Biochemist: What is the target, and what is the starting design?

Structural biologist: The target is an acyl carrier protein from Lachnospiraceae: MERNEVFEKMMEICKDVFDDDKLVVTEATTAADVEGWDSLTHLSLVNELEETFEVAFTLDEVTGSKNLGELLNALMKHIAEK

The binder is an antibody Fv: VH: QVQLQESGPGLVKPSETLSLTCTVSGGSRYLSLFSSGWIRQPPGKGLEWIGSIDANGITNYNPSLKSRVTISVDTSKNQFSLKMNSMTAADTAVYYCARLPPFIPFLPNPGSYPAFLYWGQGTLVTVSS VL: QSALTQPPSVSGAPGQRVAISCTGSSANIGSDSRVHWYQQLPRTAPKLLIYGNTRRLSGVPDRFSGSQSGTSASLVITGLQPEDEADYFCQSYDSSLNAIVFGTGTKVTVL

The two are predicted to dock like this:
Amino acid sequence: MERNEVFEKMMEICKDVFDDDKLVVTEATTAADVEGWDSLTHLSLVNELEETFEVAFTLDEVTGSKNLGELLNALMKHIAEK
Amino acid sequence: QVQLQESGPGLVKPSETLSLTCTVSGGSRYLSLFSSGWIRQPPGKGLEWIGSIDANGITNYNPSLKSRVTISVDTSKNQFSLKMNSMTAADTAVYYCARLPPFIPFLPNPGSYPAFLYWGQGTLVTVSS
Amino acid sequence: QSALTQPPSVSGAPGQRVAISCTGSSANIGSDSRVHWYQQLPRTAPKLLIYGNTRRLSGVPDRFSGSQSGTSASLVITGLQPEDEADYFCQSYDSSLNAIVFGTGTKVTVL
Repeated sequence: MERNEVFEKMMEICKDVFDDDKLVVTEATTAADVEGWDSLTHLSLVNELEETFEVAFTLDEVTGSKNLGELLNALMKHIAEK
Repeated sequence: QVQLQESGPGLVKPSETLSLTCTVSGGSRYLSLFSSGWIRQPPGKGLEWIGSIDANGITNYNPSLKSRVTISVDTSKNQFSLKMNSMTAADTAVYYCARLPPFIPFLPNPGSYPAFLYWGQGTLVTVSS
Repeated sequence: QSALTQPPSVSGAPGQRVAISCTGSSANIGSDSRVHWYQQLPRTAPKLLIYGNTRRLSGVPDRFSGSQSGTSASLVITGLQPEDEADYFCQSYDSSLNAIVFGTGTKVTVL
């Protein structure tokens, strides 16, 4: 899958997880930019990404991905390794 | 379904050590990232946090109990445990194990702990001679 | 010692609104610490209702709402139902103690 296709799916998941169907995000988006992004919704986001793309993130990726772009980098790596 | 089950003695003699184990089953793999905690409730009273341990084994204890509490994890058995030394009648309580999402430094309010999302059913521990 | 203060009890008739206050300090609620709320039915473990000041856990009715202002937080139940009769606890983190702290608890009675 192409990076832009993966990110578009990630954006739709973010709308659902953060309960904002008008949410606009970019790869630079951080938790500070999104009302409702906390440790519970972060783990919900990770879980939905793992289920959607059939991948498993490492602990360091979950606790260290500071913006959507870093999370997308980790996701793309795992997709490619399948 | 995530399930937590406390196990251990329901009766402890004064001055002895309480040892409890919590067994975690079910749930998705992201639960390996969760922290684990112990909370107690004396009969008819409120909740008191005893301590927590994160996925990396880092512990944090209630300052009033810290000198006599040890929390540990056995990841090979999906278990975590509580040891509390020098038990007295004042320690009689229902003891709950619980799970909470990990501390993630880059999230808003990094000093805040997440909520206790999953709870065991609780086990009554009585301290009596 | 650093318990969050709640009223011991509140009551209301079915359909009414009740509010439960949770009063802390600058070291906990006032330091951007989030407030969580638990319902405890008799002889059961506490159950998370509201986390992060305002967020309802999945399956929690929308008649439950939370808020935070300054060093205090509030849980509001509108349209009070008989099954809402329980003990309610707030919870935060105290940065000066490096400790999780619970509120003193409030018994809600449905008249």

Every structure and binding effect here is computed, not measured. Numbering is sequential along each chain; H: and L: mark the binder's heavy and light chains, and unprefixed residues are the target's.

CDR-H1 lies against Leu43, Asn47 and Leu59, with H:Arg29 forming a salt bridge to Glu50. CDR-H3 covers Asp38 through Leu43 and reaches Thr63 through Lys66. L:Tyr51 meets Leu40, and L:Arg55 pairs with Asp38.

Biochemist: Does H:F106S, in CDR-H3, improve complementarity?

Structural biologist: No, predicted binding is about the same, so the start remains the incumbent. The phenylalanine spans His42 and Thr63 through Lys66. Serine keeps Lys66 and hydrogen-bonds to the Ser65 backbone, perhaps offsetting the lost packing.

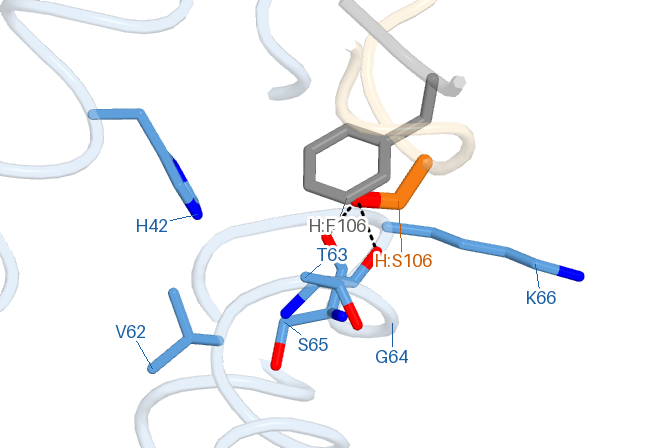
H:F106S beside His42 and Val62 through Lys66, with the old side chain gray, the new one orange and target residues blue. These views use one predicted model apiece and draw its polar contacts as dashes; the text follows the consensus of the predictions, so the two can differ.

Biochemist: Does H:P114I weaken or strengthen the association?

Structural biologist: It is predicted to strengthen it, and this mutant becomes the incumbent. The CDR-H3 proline only grazes Ser39 and isoleucine makes no lasting contact, so contacts don't explain the gain.

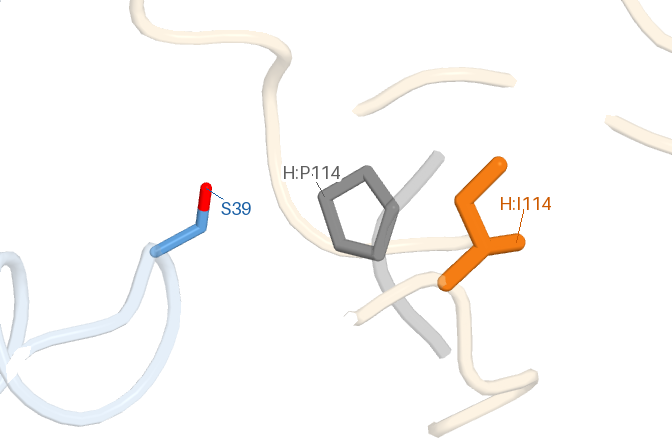
H:P114I near Ser39.

Biochemist: Is binding lower or higher after H:Y30H, in CDR-H1?

Structural biologist: Higher in the model, so we keep it. In the incumbent, tyrosine lies against Leu43, Val46, Leu59 and Val62 and hydrogen-bonds to Glu50. Histidine rests on Asn47 instead. H:Arg29 loses its bonds to Glu50 and the Phe57 backbone, while H:Leu33 gains Val62 and H:Ile104 gains Ser39. The smaller ring may let the binder settle better overall.

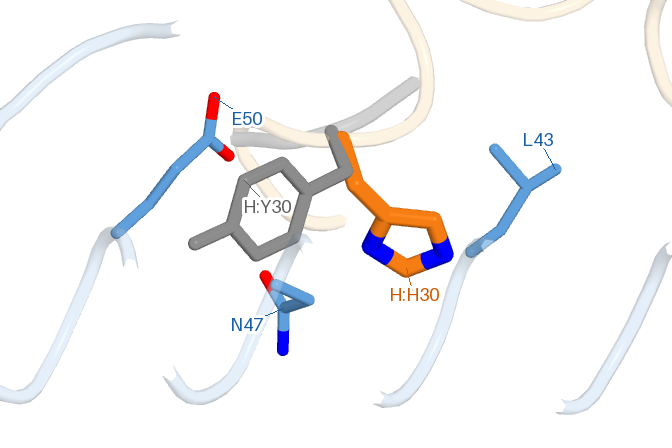
H:Y30H with Leu43, Asn47 and Glu50, the old binder laid onto the new pose.

Biochemist: How would you categorise H:I104H?

Structural biologist: Strongly affinity-reducing, as predicted. This CDR-H3 isoleucine sits against Ser39, His42 and Thr63. Histidine keeps the latter two, but both it and H:Pro101 lose Ser39. A flat, polar ring probably fits here less well than a branched hydrocarbon.

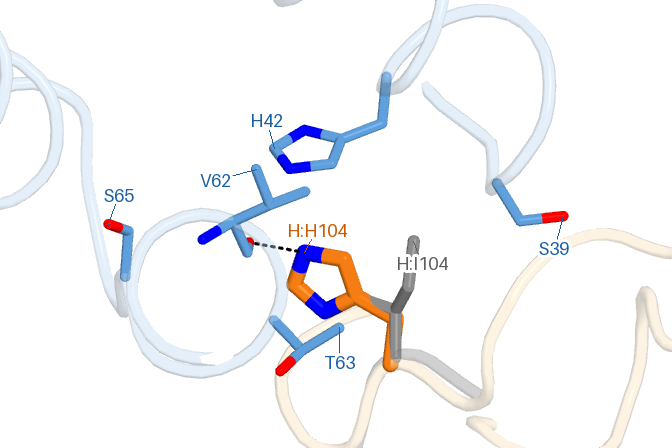
H:I104H among Ser39, His42, Val62, Thr63 and Ser65.

Biochemist: Is H:F34I harmful or helpful?

Structural biologist: Harmful, the prediction suggests. Both side chains reach from CDR-H1 to Leu43, though L:Arg55 loses Gly36 in the mutant. The broad ring may cover the leucine better, but the contacts alone don't show that.

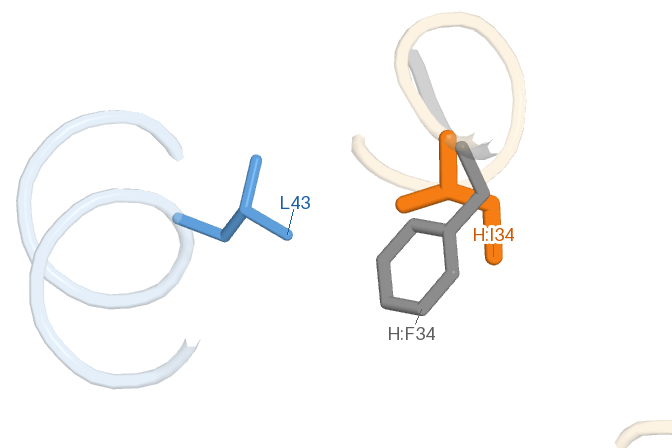
H:F34I against Leu43.

Biochemist: Does H:P105F improve the fit?

Structural biologist: No, computed binding worsens. Proline brushes Thr63, whereas phenylalanine lies against Thr63 and Gly64. However, H:Phe106 loses Gly64, and L:Arg55 loses packing with Gly36 and Asp38. The bulky ring may disturb how the loop sits.

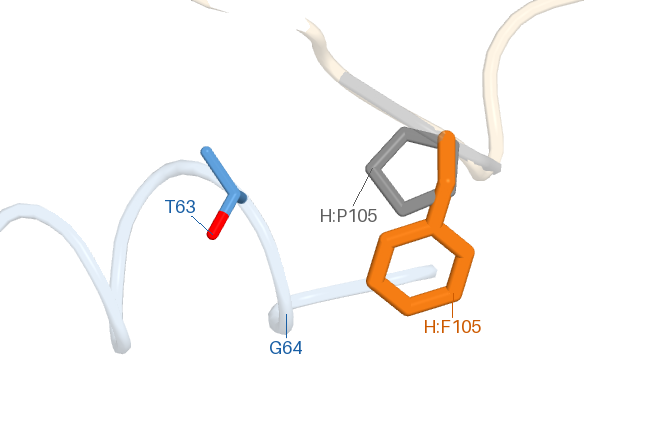
H:P105F beside Thr63 and Gly64.

Biochemist: Do H:F106Y and H:Y113H together weaken or strengthen the association?

Structural biologist: They are expected to weaken it. H:Tyr106 keeps the old packing and adds hydrogen bonds to His42 and the backbones of Val62 and Ser65. At H:113, packing against Asp38 gives way to Ser39 contact, including a backbone hydrogen bond. New bonds need not repay the cost of shedding water, but neither replacement can be singled out.

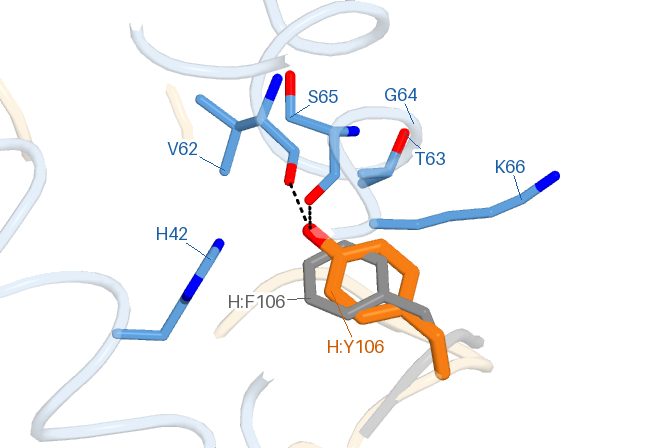
H:F106Y with His42 and Val62 through Lys66.

Biochemist: Is binding lower or higher after H:F103N?

Structural biologist: Lower, by prediction. Either residue merely skims Thr63, yet H:Leu33 loses Val62 and H:Pro101 loses Ser39, while H:Arg29 gains Ala56. The phenylalanine may support CDR-H3's shape.

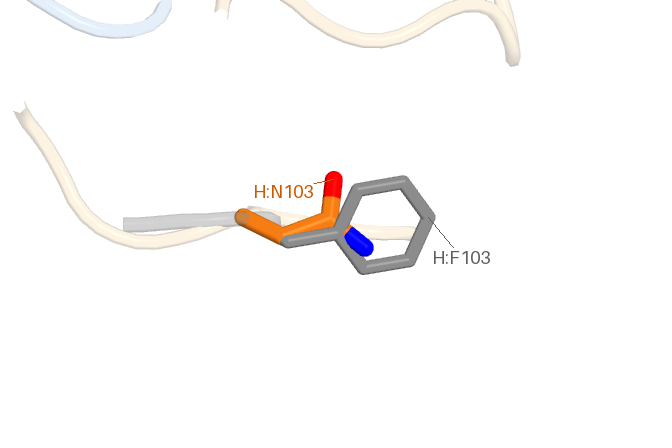
H:F103N, with no target residue close enough to draw.

Biochemist: Which category does H:S32R fall into?

Structural biologist: Affinity-enhancing in the model, making it the new incumbent. The CDR-H1 serine has no consistent partner. Arginine forms a salt bridge with Glu50 and hydrogen-bonds to the Phe57 backbone, restoring the interactions H:Arg29 gave up. Its length and positive charge seem well matched to this acidic site.

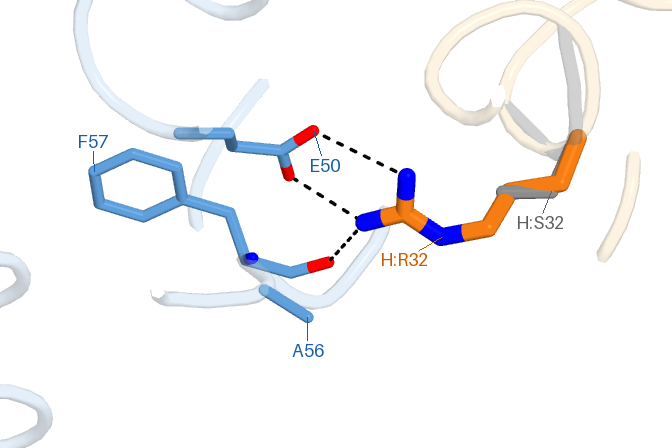
H:S32R with Glu50, Ala56 and Phe57.

Biochemist: Is H:R32S with H:F34P harmful or helpful?

Structural biologist: Very harmful, going by the prediction. Serine gives up both arginine bonds, proline leaves Leu43, and H:His30 loses Leu43 and Asn47. The binder shifts, and new bonds from H:Gln1 to Glu51 and H:Tyr118 to Asn47 don't compensate. The reversion undoes the previous gain, and proline probably adds to the damage.

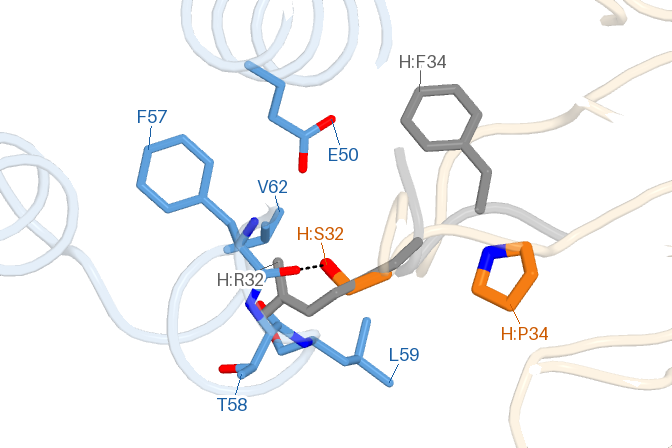
H:R32S and H:F34P with Glu50, Phe57, Thr58, Leu59 and Val62, the old binder laid onto the new pose.

Biochemist: Does H:D54P with H:F106R improve complementarity?

Structural biologist: No, modelled binding worsens. In CDR-H2, proline loses the aspartate's contact with Leu59, and H:Asn56 loses its hydrogen bond to Asp60. H:Pro102 also leaves Leu59. Arginine bonds to the Gly64 backbone but abandons His42 and Thr63. Either replacement could be responsible.

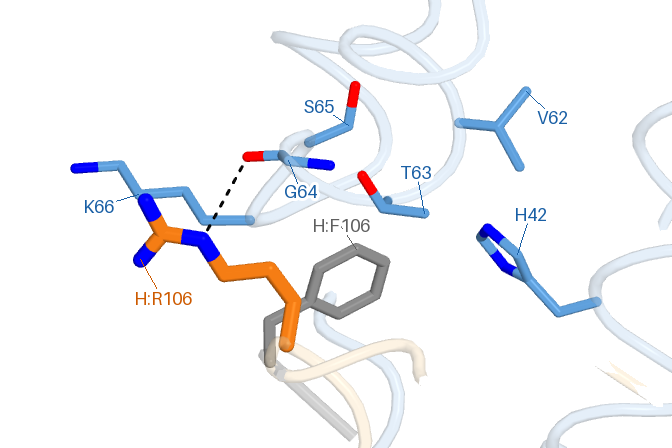
H:F106R with His42 and Val62 through Lys66.

Biochemist: Do H:P102K and H:F106T weaken or strengthen the association?

Structural biologist: They weaken it greatly in the prediction, and the mutant has no reliable placement on the target. H:Pro102 normally rests against Leu43 and Leu59, an unfavorable setting for a charge. Since serine is tolerated at H:106, lysine is the likelier cause, though it isn't isolated.

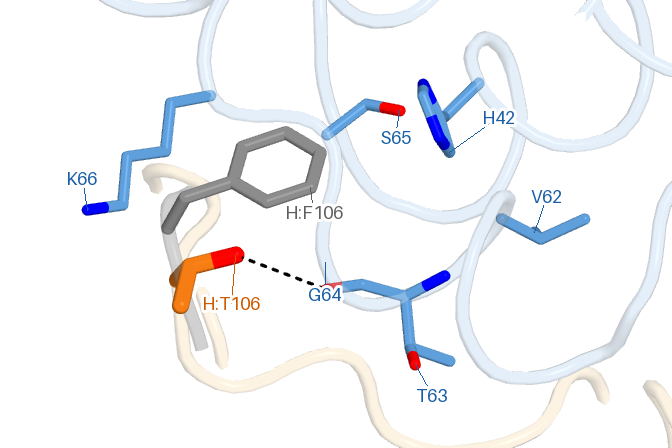
H:F106T with His42 and Val62 through Lys66.

Biochemist: Is binding lower or higher after H:P105E?

Structural biologist: Neither; the prediction is essentially the same. Glutamate has a fainter contact with Thr63 than proline does. H:Pro102 gains Thr63 and H:Tyr113 gains Ser39, while contacts with Ala31, Leu40 and Gly64 are lost elsewhere. Proline thus seems dispensable, and phenylalanine's problem may be its ring.

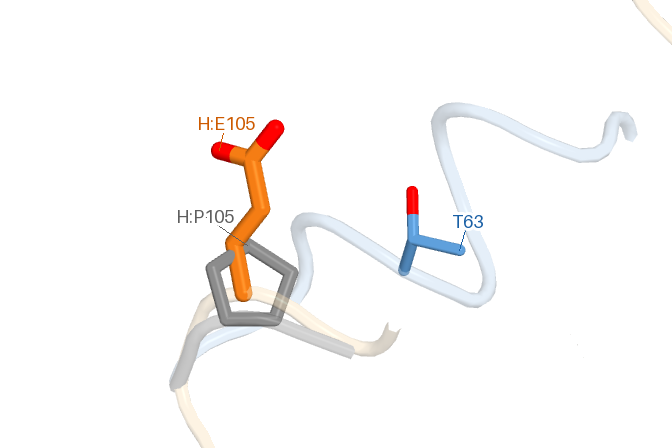
H:P105E beside Thr63.

Biochemist: How would you categorise H:D54N?

Structural biologist: Affinity-neutral as computed, so the incumbent stays. Both residues touch Leu59, suggesting that shape matters more than charge here.

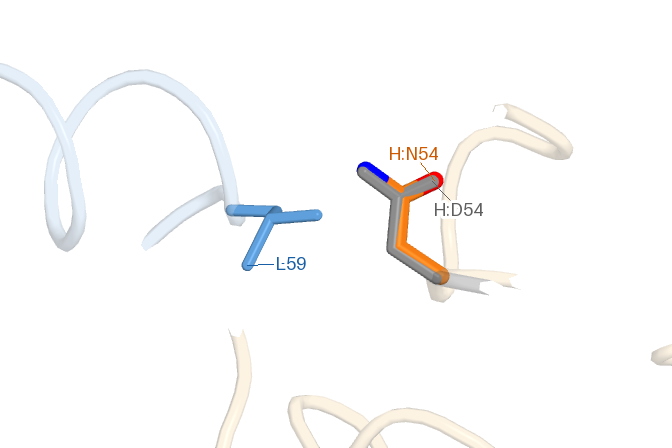
H:D54N against Leu59.

Biochemist: Is H:L31M with H:L117P harmful or helpful?

Structural biologist: Helpful, the model suggests, and both are carried forward. Neither residue at H:31 holds a target contact, and proline at H:117 loosens the leucine's contact with Leu40. H:Ser28 gains a hydrogen bond to Asn47. The benefit may be indirect, and can't be assigned to either replacement.

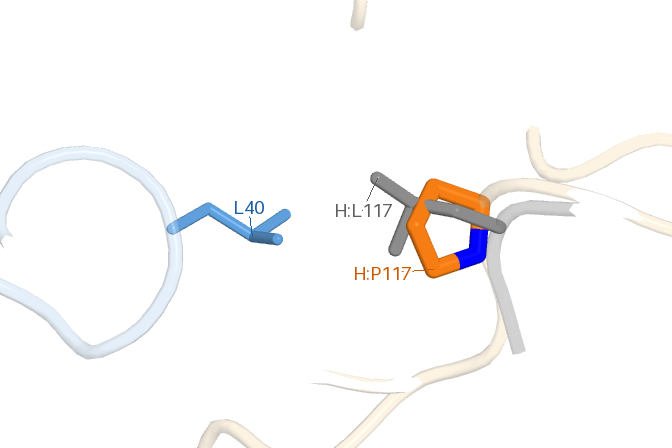
H:L117P near Leu40.

Biochemist: Does H:R32P improve the fit?

Structural biologist: No, predicted binding worsens. Proline loses the Glu50 salt bridge and the Phe57 backbone bond, and H:Ser28 lets go of Asn47, though H:Ala55 gains Leu59. As with serine, the missing arginine bonds probably explain it.

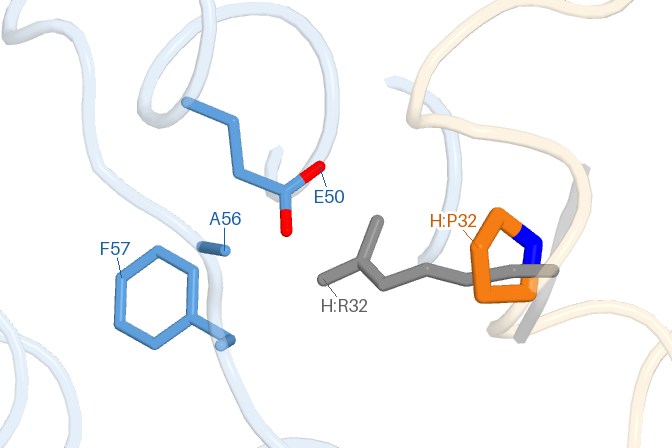
H:R32P with Glu50, Ala56 and Phe57.

Biochemist: Which design is best overall?

Structural biologist: The incumbent carrying H:Y30H, H:L31M, H:S32R, H:P114I and H:L117P. It is predicted to bind far better than the start, with a confidently modelled interface: VH: QVQLQESGPGLVKPSETLSLTCTVSGGSRHMRLFSSGWIRQPPGKGLEWIGSIDANGITNYNPSLKSRVTISVDTSKNQFSLKMNSMTAADTAVYYCARLPPFIPFLPNPGSYIAFPYWGQGTLVTVSS VL: QSALTQPPSVSGAPGQRVAISCTGSSANIGSDSRVHWYQQLPRTAPKLLIYGNTRRLSGVPDRFSGSQSGTSASLVITGLQPEDEADYFCQSYDSSLNAIVFGTGTKVTVL

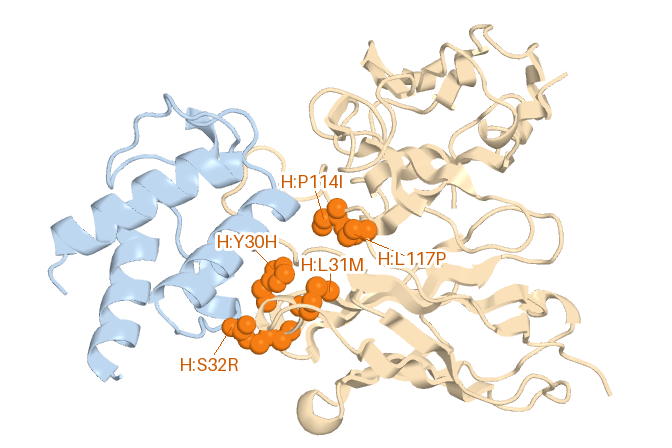
The final complex, target pale blue and binder pale orange, with side chains that differ from the start as orange spheres.

Biochemist: So what does this target want from a binder?

Structural biologist: The predictions favor nonpolar cover for Leu43, Leu59 and Val62, supplied by H:Leu33, H:Phe34 and H:Pro102, and isoleucine at H:104 against Ser39, His42 and Thr63. Around that core, they favor arginine at H:32 for Glu50 and the Phe57 backbone, and histidine over tyrosine at H:30, beside Asn47. The light chain's tyrosine and arginine engage Asp38, though neither is varied here.

There is some latitude: serine at H:106, glutamate at H:105 and asparagine at H:54 are each tolerated. The predictions argue against histidine at H:104, isoleucine at H:34, phenylalanine at H:105 and losing H:Arg32 or H:Phe103. More tentatively, they discourage lysine at H:102 and proline at H:34 or H:54. Extra contacts alone don't ensure better predicted binding, and residues with little target contact can still matter.